Side-chain edits in a minibinder against a bacterial PIN domain protein

The starting design was a 66-residue minibinder that lay against its target, a bacterial PIN domain-containing protein, mainly through two helices.

Target sequence: MQRSVYLDSTIPSYLFDERTGIQTYVEVTKKWWEEERQHFDIWLSEATIAELSQGNYPNKDQIITCVSNIQILPPDDQIANIVQVYLENYLMPRGLTGDALHLAYASYYKIDFLLTWNCNHLANANKKQHIRIINTRMNLFTPEIVTPLELFTEIHDDY

Starting binder sequence: MKLEDLSDKKAYQIIGQVFKEHPELQNAEFQYRLILVMFKAKNGKPFTGKQKEAYELLQEAVDALQ

Computed backbone of the complex, before any changes:
Amino acid sequence: MQRSVYLDSTIPSYLFDERTGIQTYVEVTKKWWEEERQHFDIWLSEATIAELSQGNYPNKDQIITCVSNIQILPPDDQIANIVQVYLENYLMPRGLTGDALHLAYASYYKIDFLLTWNCNHLANANKKQHIRIINTRMNLFTPEIVTPLELFTEIHDDY
Amino acid sequence: MKLEDLSDKKAYQIIGQVFKEHPELQNAEFQYRLILVMFKAKNGKPFTGKQKEAYELLQEAVDALQ
């Protein structure tokens, strides 16, 4: 059975980002996208699409086209309840409802990995421990929160 | 073996391992420095300040695989 991965918006948005200073992230992201994603069952949510659709920025249409065939986790009223609990417990900084939505979707649907570049709010050790505590209180699964650097497989990866 | 001699995938795995092993430094600046140092090493570019320290951490992780 293929392991599941939920993508936050940082993953597809970095595929086409031309800003000087982040091309190292772009290269890692492209390598993962081209060589690793077929090893996983890839999911987005309406939160991912909403974030990619906001504003005017270069390559927006390319990004949205790139992810247009990726399956979407169904919206559910329980997602809003989970997000509310995350915000009330200060898992996320003020105004970062998007990160809370990504975590809620991946937790509610029991996705194996939440793939993100967001080290300040998701992919760091203190935040991961807090997330596990809150999810356990709600009887929710806790995804493994990883960056692309942590999700390159070897030929002999039997997992 | 040197960090710069690893395949891209193996080098990315080493960076991820070092980042995970330093939870008090898990932030965007440290992450970027680790990635940048890997690309500099592969291209023969010199390190400055904290980049040299980051390279040593990565090389220690490579050496530990021996």

On binder helix 1, Asp8 and Lys9 formed salt bridges, while Tyr12, Gln13 and Ile15 covered a patch around target Leu149 and Phe152. On helix 2, Gln31, Tyr32, Ile35 and Phe39 gathered around target Thr24 and Tyr25. All structures and binding effects here are computed estimates that only experiments could confirm. Each step was compared with the working design, the best one up to that point.

1. The binder edits were Tyr12 to Phe and Gln13 to Arg. Tyr12 had rested against target Val28, Lys31, Leu149 and Phe152, and Gln13 had hydrogen-bonded to the Phe152 backbone. The pair was predicted to be an improvement and was kept. Phe12 held the same neighbours without a hydroxyl, and Arg13 formed a salt bridge with target Glu154. Either a greasier ring or the charge pairing could have helped.

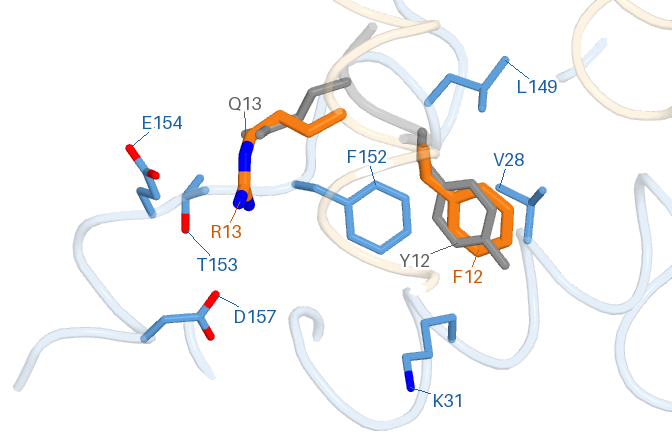
Tyr12 to Phe and Gln13 to Arg near target Val28, Leu149, Phe152 and Glu154, with old side chains gray, new ones orange and target residues blue. Here and below, any dashes link polar atoms that lie close in one sampled model; the description keeps to bonds found in a majority of the models.

2. Next came Ser7 to Asn, in a binder loop, and Met38 to Tyr, on helix 2. Neither old residue had steady target contact. Together they pushed predicted binding upward, and both were carried forward. Asn7 only grazed target Tyr159 and Tyr38 made no lasting contact, so any benefit was probably indirect, perhaps through new backbone hydrogen bonds from binder Arg13 and Gln26.

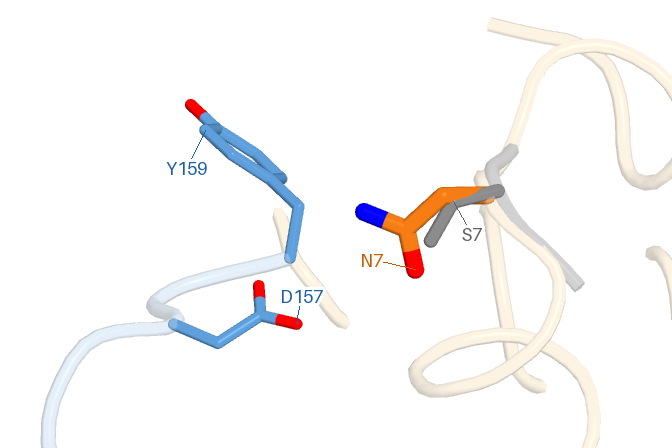
Ser7 to Asn, with target Asp157 and Tyr159.

3. This step combined Gln31 to Leu with Leu36 to Glu. Binder Gln31 had leaned on target Tyr25, Trp117 and Leu149, and Leu36 on target Thr24. With these edits, contact was expected to weaken sharply, and they were dropped. No reliable binding arrangement emerged. Losing a polar amide or bringing a charge to the interface edge might have been responsible.

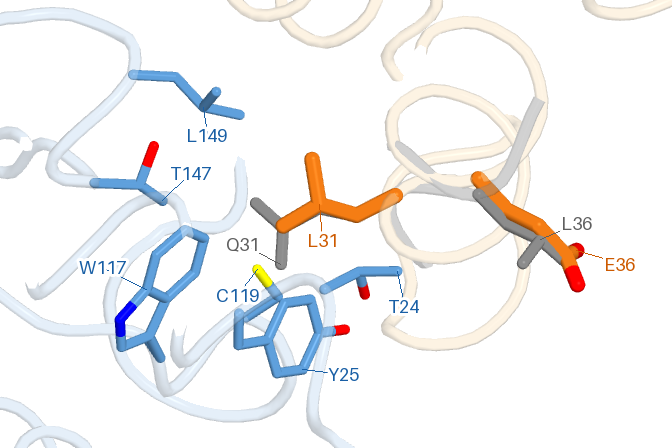
Gln31 to Leu and Leu36 to Glu, with target Thr24, Tyr25, Trp117 and Leu149.

4. The edit was Lys10 to Asn, on binder helix 1, where the lysine had touched target Tyr159. The modelled grip loosened greatly, and Lys10 stayed. The variant could not be placed with confidence. One possible cause was the removal of positive charge near the target's acidic tail.

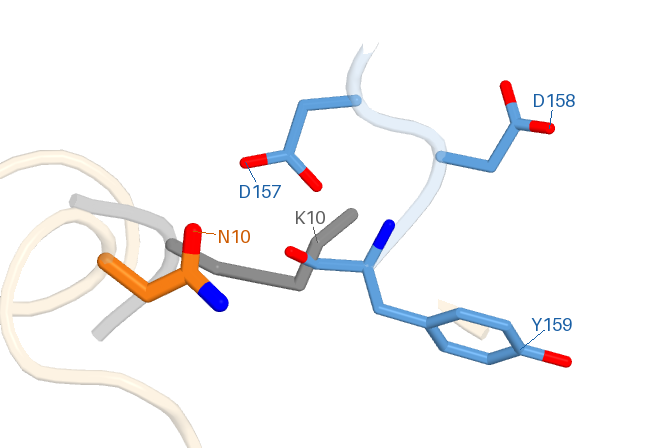
Lys10 to Asn, with target Asp157, Asp158 and Tyr159.

5. Gln31 to Trp was paired with Tyr32 to Asn. Both old binder residues had lain against target Tyr25, and Tyr32 also against Thr24. The pair was predicted to be a major setback and was discarded. The complex was left uncertain. Tryptophan may have crowded the site, or asparagine may have covered target Tyr25 too poorly.

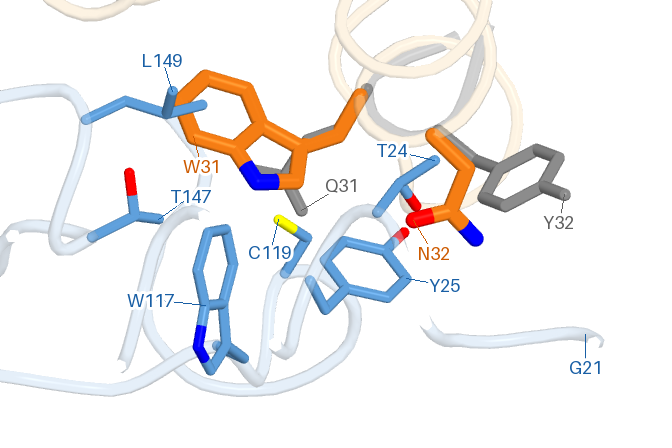
Gln31 to Trp and Tyr32 to Asn, with target Thr24, Tyr25 and Trp117.

6. The edits were Phe12 to Leu and Leu36 to Val. Binder Phe12 had filled the space among target Val28, Lys31, Leu149 and Phe152, while Leu36 had met target Thr24. The pair drove computed binding far downward and was rejected. No dependable pose was found. Both replacements were hydrophobic but smaller, suggesting that size and shape mattered at one or both positions.

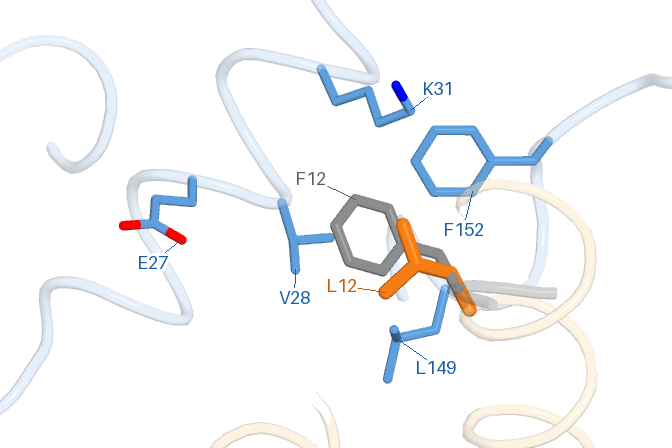
Phe12 to Leu, with target Val28, Lys31, Leu149 and Phe152.

7. Ala28 to Asp changed a residue on binder helix 2 that had reached target Tyr25 only through a backbone hydrogen bond. When it was applied, contact was predicted to strengthen, and Asp28 joined the working design. It retained that bond and added others to the backbone of target Cys119 and to Asn120. A short carboxylate probably suited this loop because it accepts hydrogen bonds that a methyl group cannot.

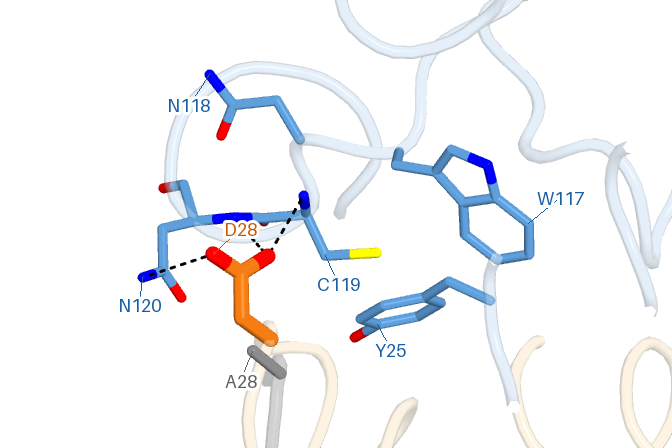
Ala28 to Asp, with target Tyr25, Cys119 and Asn120.

8. Lys10 to Asn was tried on the updated binder, where the lysine had no steady target contact. The predicted grip loosened severely, and the edit was set aside. Again the binder found no convincing position. Lost contacts could not explain this, which left overall charge or helix stability as possibilities.

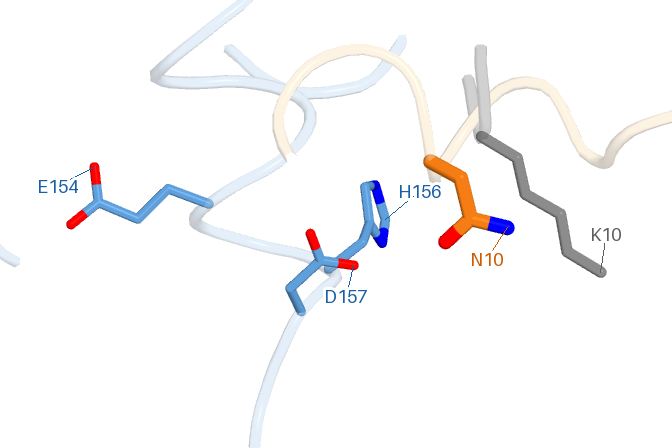
Lys10 to Asn, with target Glu154, His156 and Asp157.

9. Lys10 to Asn was then combined with Gln31 to Leu. Binder Lys10 had no regular partner, whereas Gln31 had touched target Tyr25, Trp117, Cys119 and Leu149. The combination was a large predicted setback and was not kept. Its placement was unresolved. Since Asn10 alone had done similar damage, this said little about Leu31.

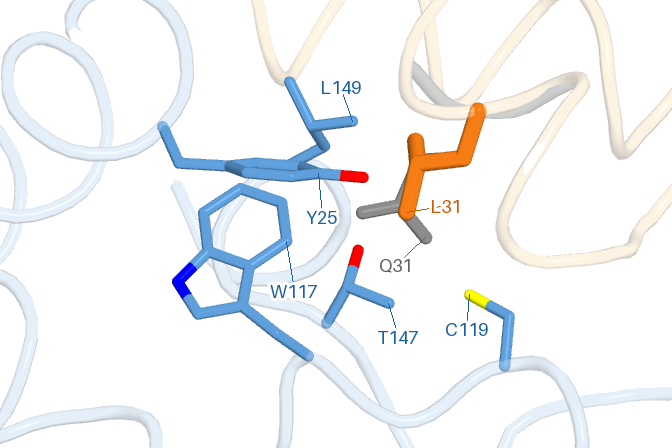
Gln31 to Leu, with target Tyr25, Trp117, Cys119 and Leu149.

10. The edits were Phe12 to Asn and Arg13 to Met. Binder Phe12 had occupied the patch around target Leu149, and Arg13 had lain along target Phe152 and Glu154. They pushed modelled binding steeply downward and were abandoned. No trustworthy complex resulted. A small polar group was probably ill suited to the hydrophobic patch, and methionine offered no charge to target Glu154.

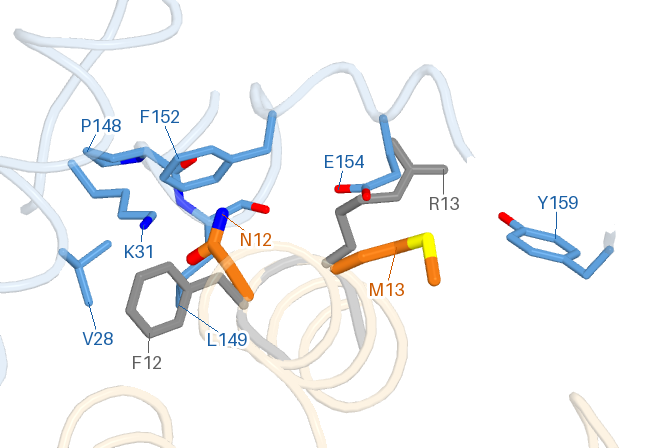
Phe12 to Asn and Arg13 to Met, with target Val28, Leu149, Phe152 and Glu154.

11. Asp5 to Asn, in a binder loop, accompanied Lys10 to Asn. Neither old residue had a steady hold on the target. With both applied, contact was expected to strengthen, and both were adopted. The asparagines made no lasting contacts, but binder Lys20 and Gln26 gained hydrogen bonds to target Glu150, while Phe19 and Gln26 gave up contacts elsewhere. Removing a negative charge along with the positive one preserved net charge, which might explain the contrast with steps 4 and 8. Asn5 was never tested alone.

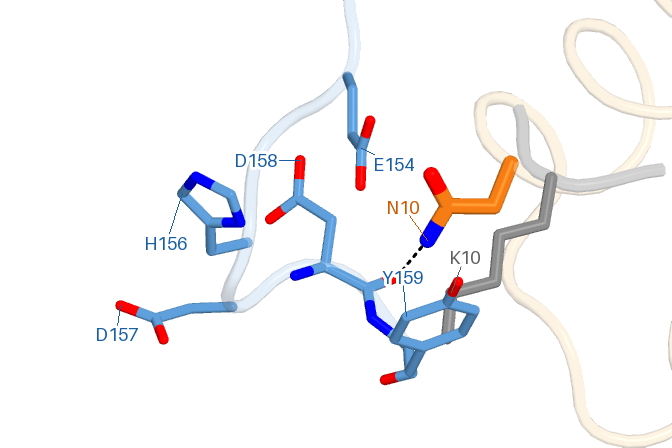
Lys10 to Asn, with target Glu154, Asp157, Asp158 and Tyr159.

12. Gln66 to Ile altered the binder's last residue, which had made no steady target contact. The computed grip loosened drastically, so Gln66 remained. The variant had no well-defined pose, and the contacts offered no explanation.

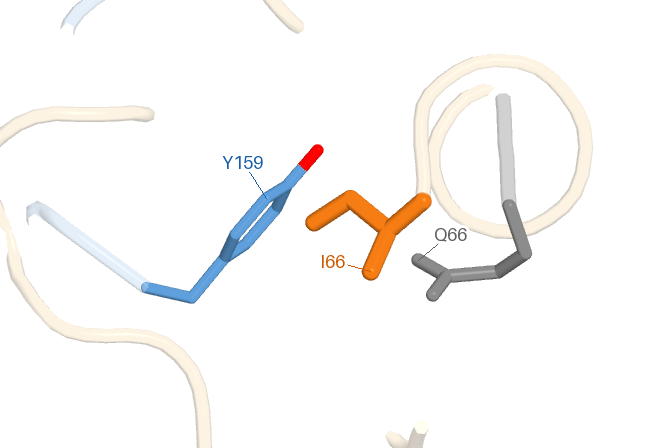
Gln66 to Ile, with target Tyr159.

13. Ile35 to Val shortened a side chain on binder helix 2 that had nestled among target Thr24, Tyr25, Val28 and Leu149. It was predicted to be a severe setback and was dropped. The binder could no longer be placed reliably. Valine is just one carbon smaller, so this hollow probably needed close filling.

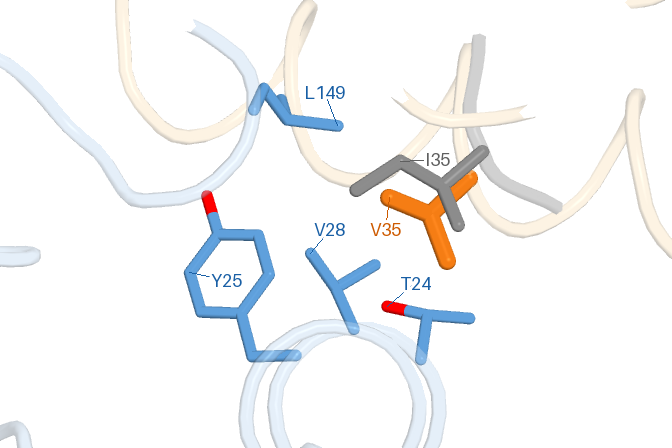
Ile35 to Val, with target Thr24, Tyr25, Val28 and Leu149.

14. The edit was Tyr32 to His. The binder's tyrosine had touched target Gly21, Ile22, Thr24 and Tyr25, with a hydrogen bond to the Gly21 backbone. The edit pushed predicted binding upward and was carried forward. His32 stayed against target Tyr25 and hydrogen-bonded to Thr24. It touched less of the target, so the gain plausibly came from a compact ring with a well-placed polar nitrogen.

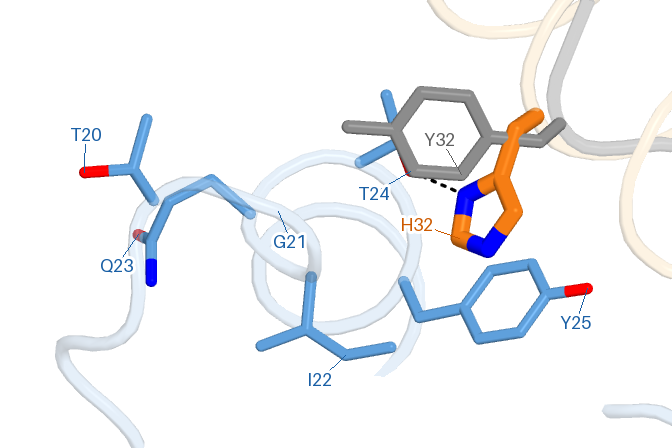
Tyr32 to His, with target Gly21, Ile22, Thr24 and Tyr25.

15. Arg13 to Tyr came with Pro23 to Leu. Binder Arg13 had rested on target Phe152 and Glu154, and Pro23, in a loop, had only brushed target Ala125. With these edits, contact was predicted to weaken greatly, and neither was kept. Yet Tyr13 hydrogen-bonded to target Glu154, and Leu23 settled against Ala125. The lost positive charge or a less rigid loop may have outweighed this, as binder Lys20 and Gln26 lost their hydrogen bonds to target Glu150.

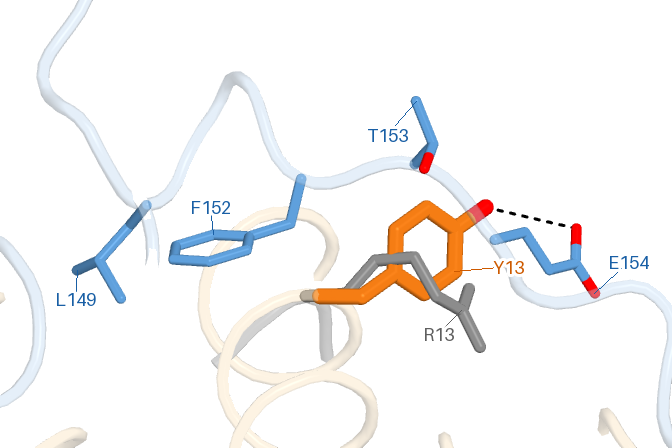
Arg13 to Tyr, with target Phe152, Thr153 and Glu154.

16. Gln26 to Leu replaced a binder loop residue that had hydrogen-bonded to target Glu150. The modelled grip neither tightened nor loosened appreciably, and the working design kept Gln26. Leu26 lay against target Cys119 and Ala123, so nonpolar contact apparently made up for the hydrogen bond.

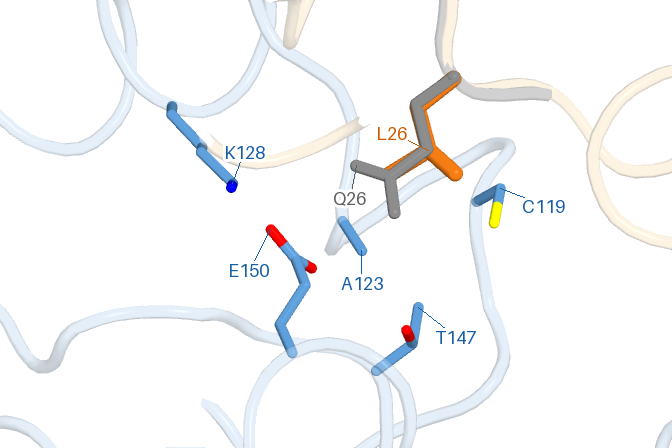
Gln26 to Leu, with target Cys119, Ala123 and Glu150.

17. The edits were Asn7 to Lys and Phe12 to Asp. Binder Asn7 had no steady partner, while Phe12 had touched target Glu27, Val28, Lys31, Leu149 and Phe152. The pair was a large predicted setback and was rejected. No credible pose remained. Burying a carboxylate in a mostly hydrophobic patch was the likelier cause, though it was not isolated.

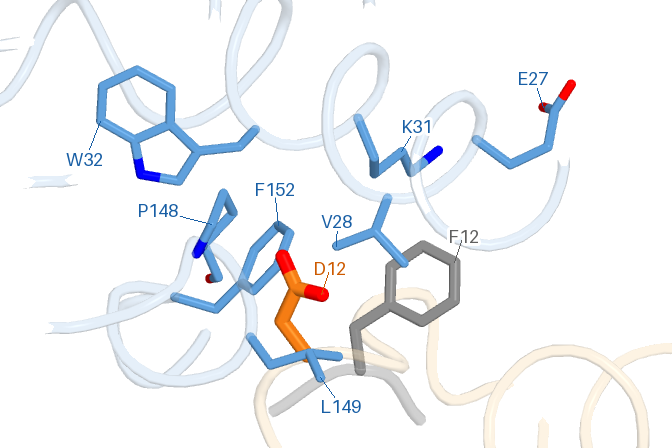
Phe12 to Asp, with target Glu27, Val28, Leu149 and Phe152.

18. Lys9 to Met was paired with Ile35 to Asn. Binder Lys9 had formed a salt bridge with target Glu36 and touched Phe152 and Ile155, while Ile35 had filled the hollow beside target Val28. The pair sent computed binding far downward and was discarded. The arrangement became uncertain, plausibly from breaking the salt bridge, putting an amide among nonpolar groups, or both.

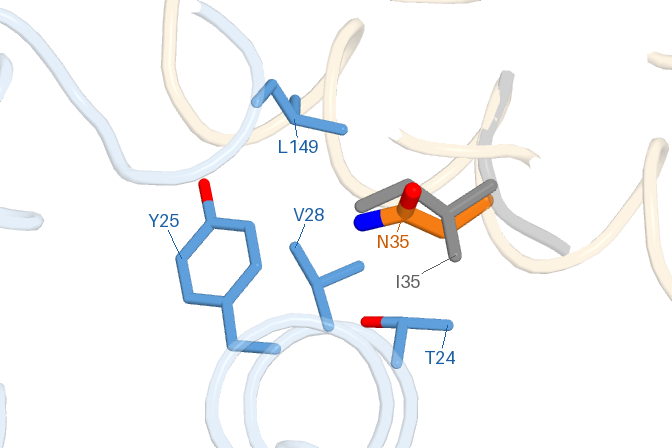
Ile35 to Asn, with target Thr24, Tyr25, Val28 and Leu149.

19. Leu36 to Phe enlarged a binder side chain that had only grazed target Thr24. When it was applied, contact was expected to weaken sharply, and Leu36 stayed. No settled pose was obtained. So light a contact did not explain the loss, although the ring might have crowded its neighbours.

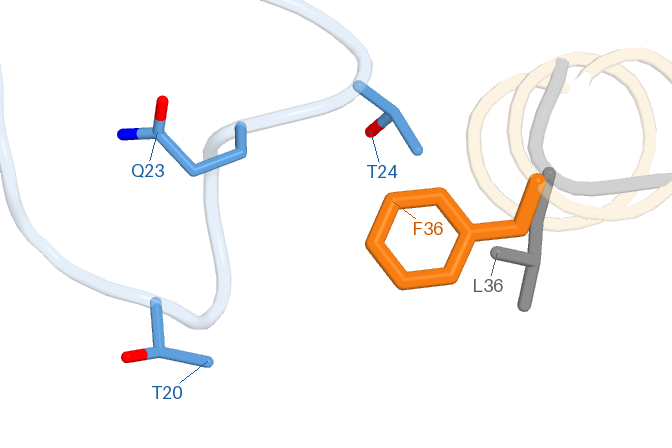
Leu36 to Phe, with target Thr20, Gln23 and Thr24.

The best design overall came from step 14. It carried Asn5, Asn7, Asn10, Phe12, Arg13, Asp28, His32 and Tyr38, had a confidently modelled interface, and was predicted to bind far better than the start.

Final binder sequence: MKLENLNDKNAFRIIGQVFKEHPELQNDEFQHRLILVYFKAKNGKPFTGKQKEAYELLQEAVDALQ

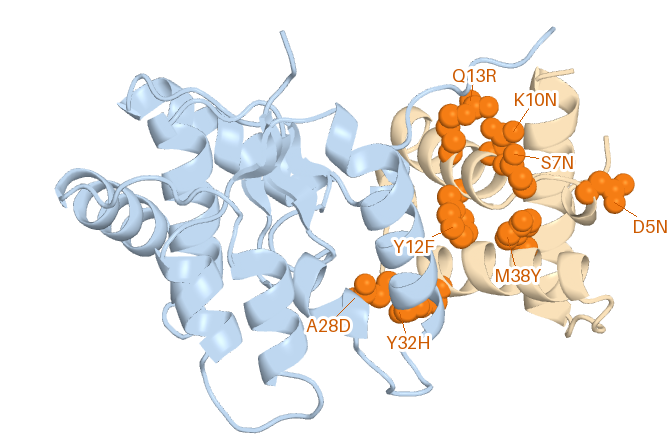
The final complex, with the target pale blue, the binder pale orange and side chains that differ from the start as orange spheres.

The predictions favored a closely fitted hydrophobic centre, with an aromatic ring at binder position 12 and isoleucine at 35 covering target Val28 and Leu149, supported by binder Ile15. Around it they favored positive residues at binder positions 9 and 13, facing target Glu36 and Glu154, and polar groups at 28, 31 and 32, hydrogen-bonding to target Tyr25 and Thr24. Binder position 26 accepted either glutamine or leucine.

The changes to avoid, on these predictions, were smaller or polar residues at binder positions 12 and 35, replacements for Gln31 or Leu36, and removal of positive charge without compensation. Much of that evidence came from paired edits, and the sensitivity of binder positions 10 and 66 cautioned against assuming that a residue without target contacts was free to change.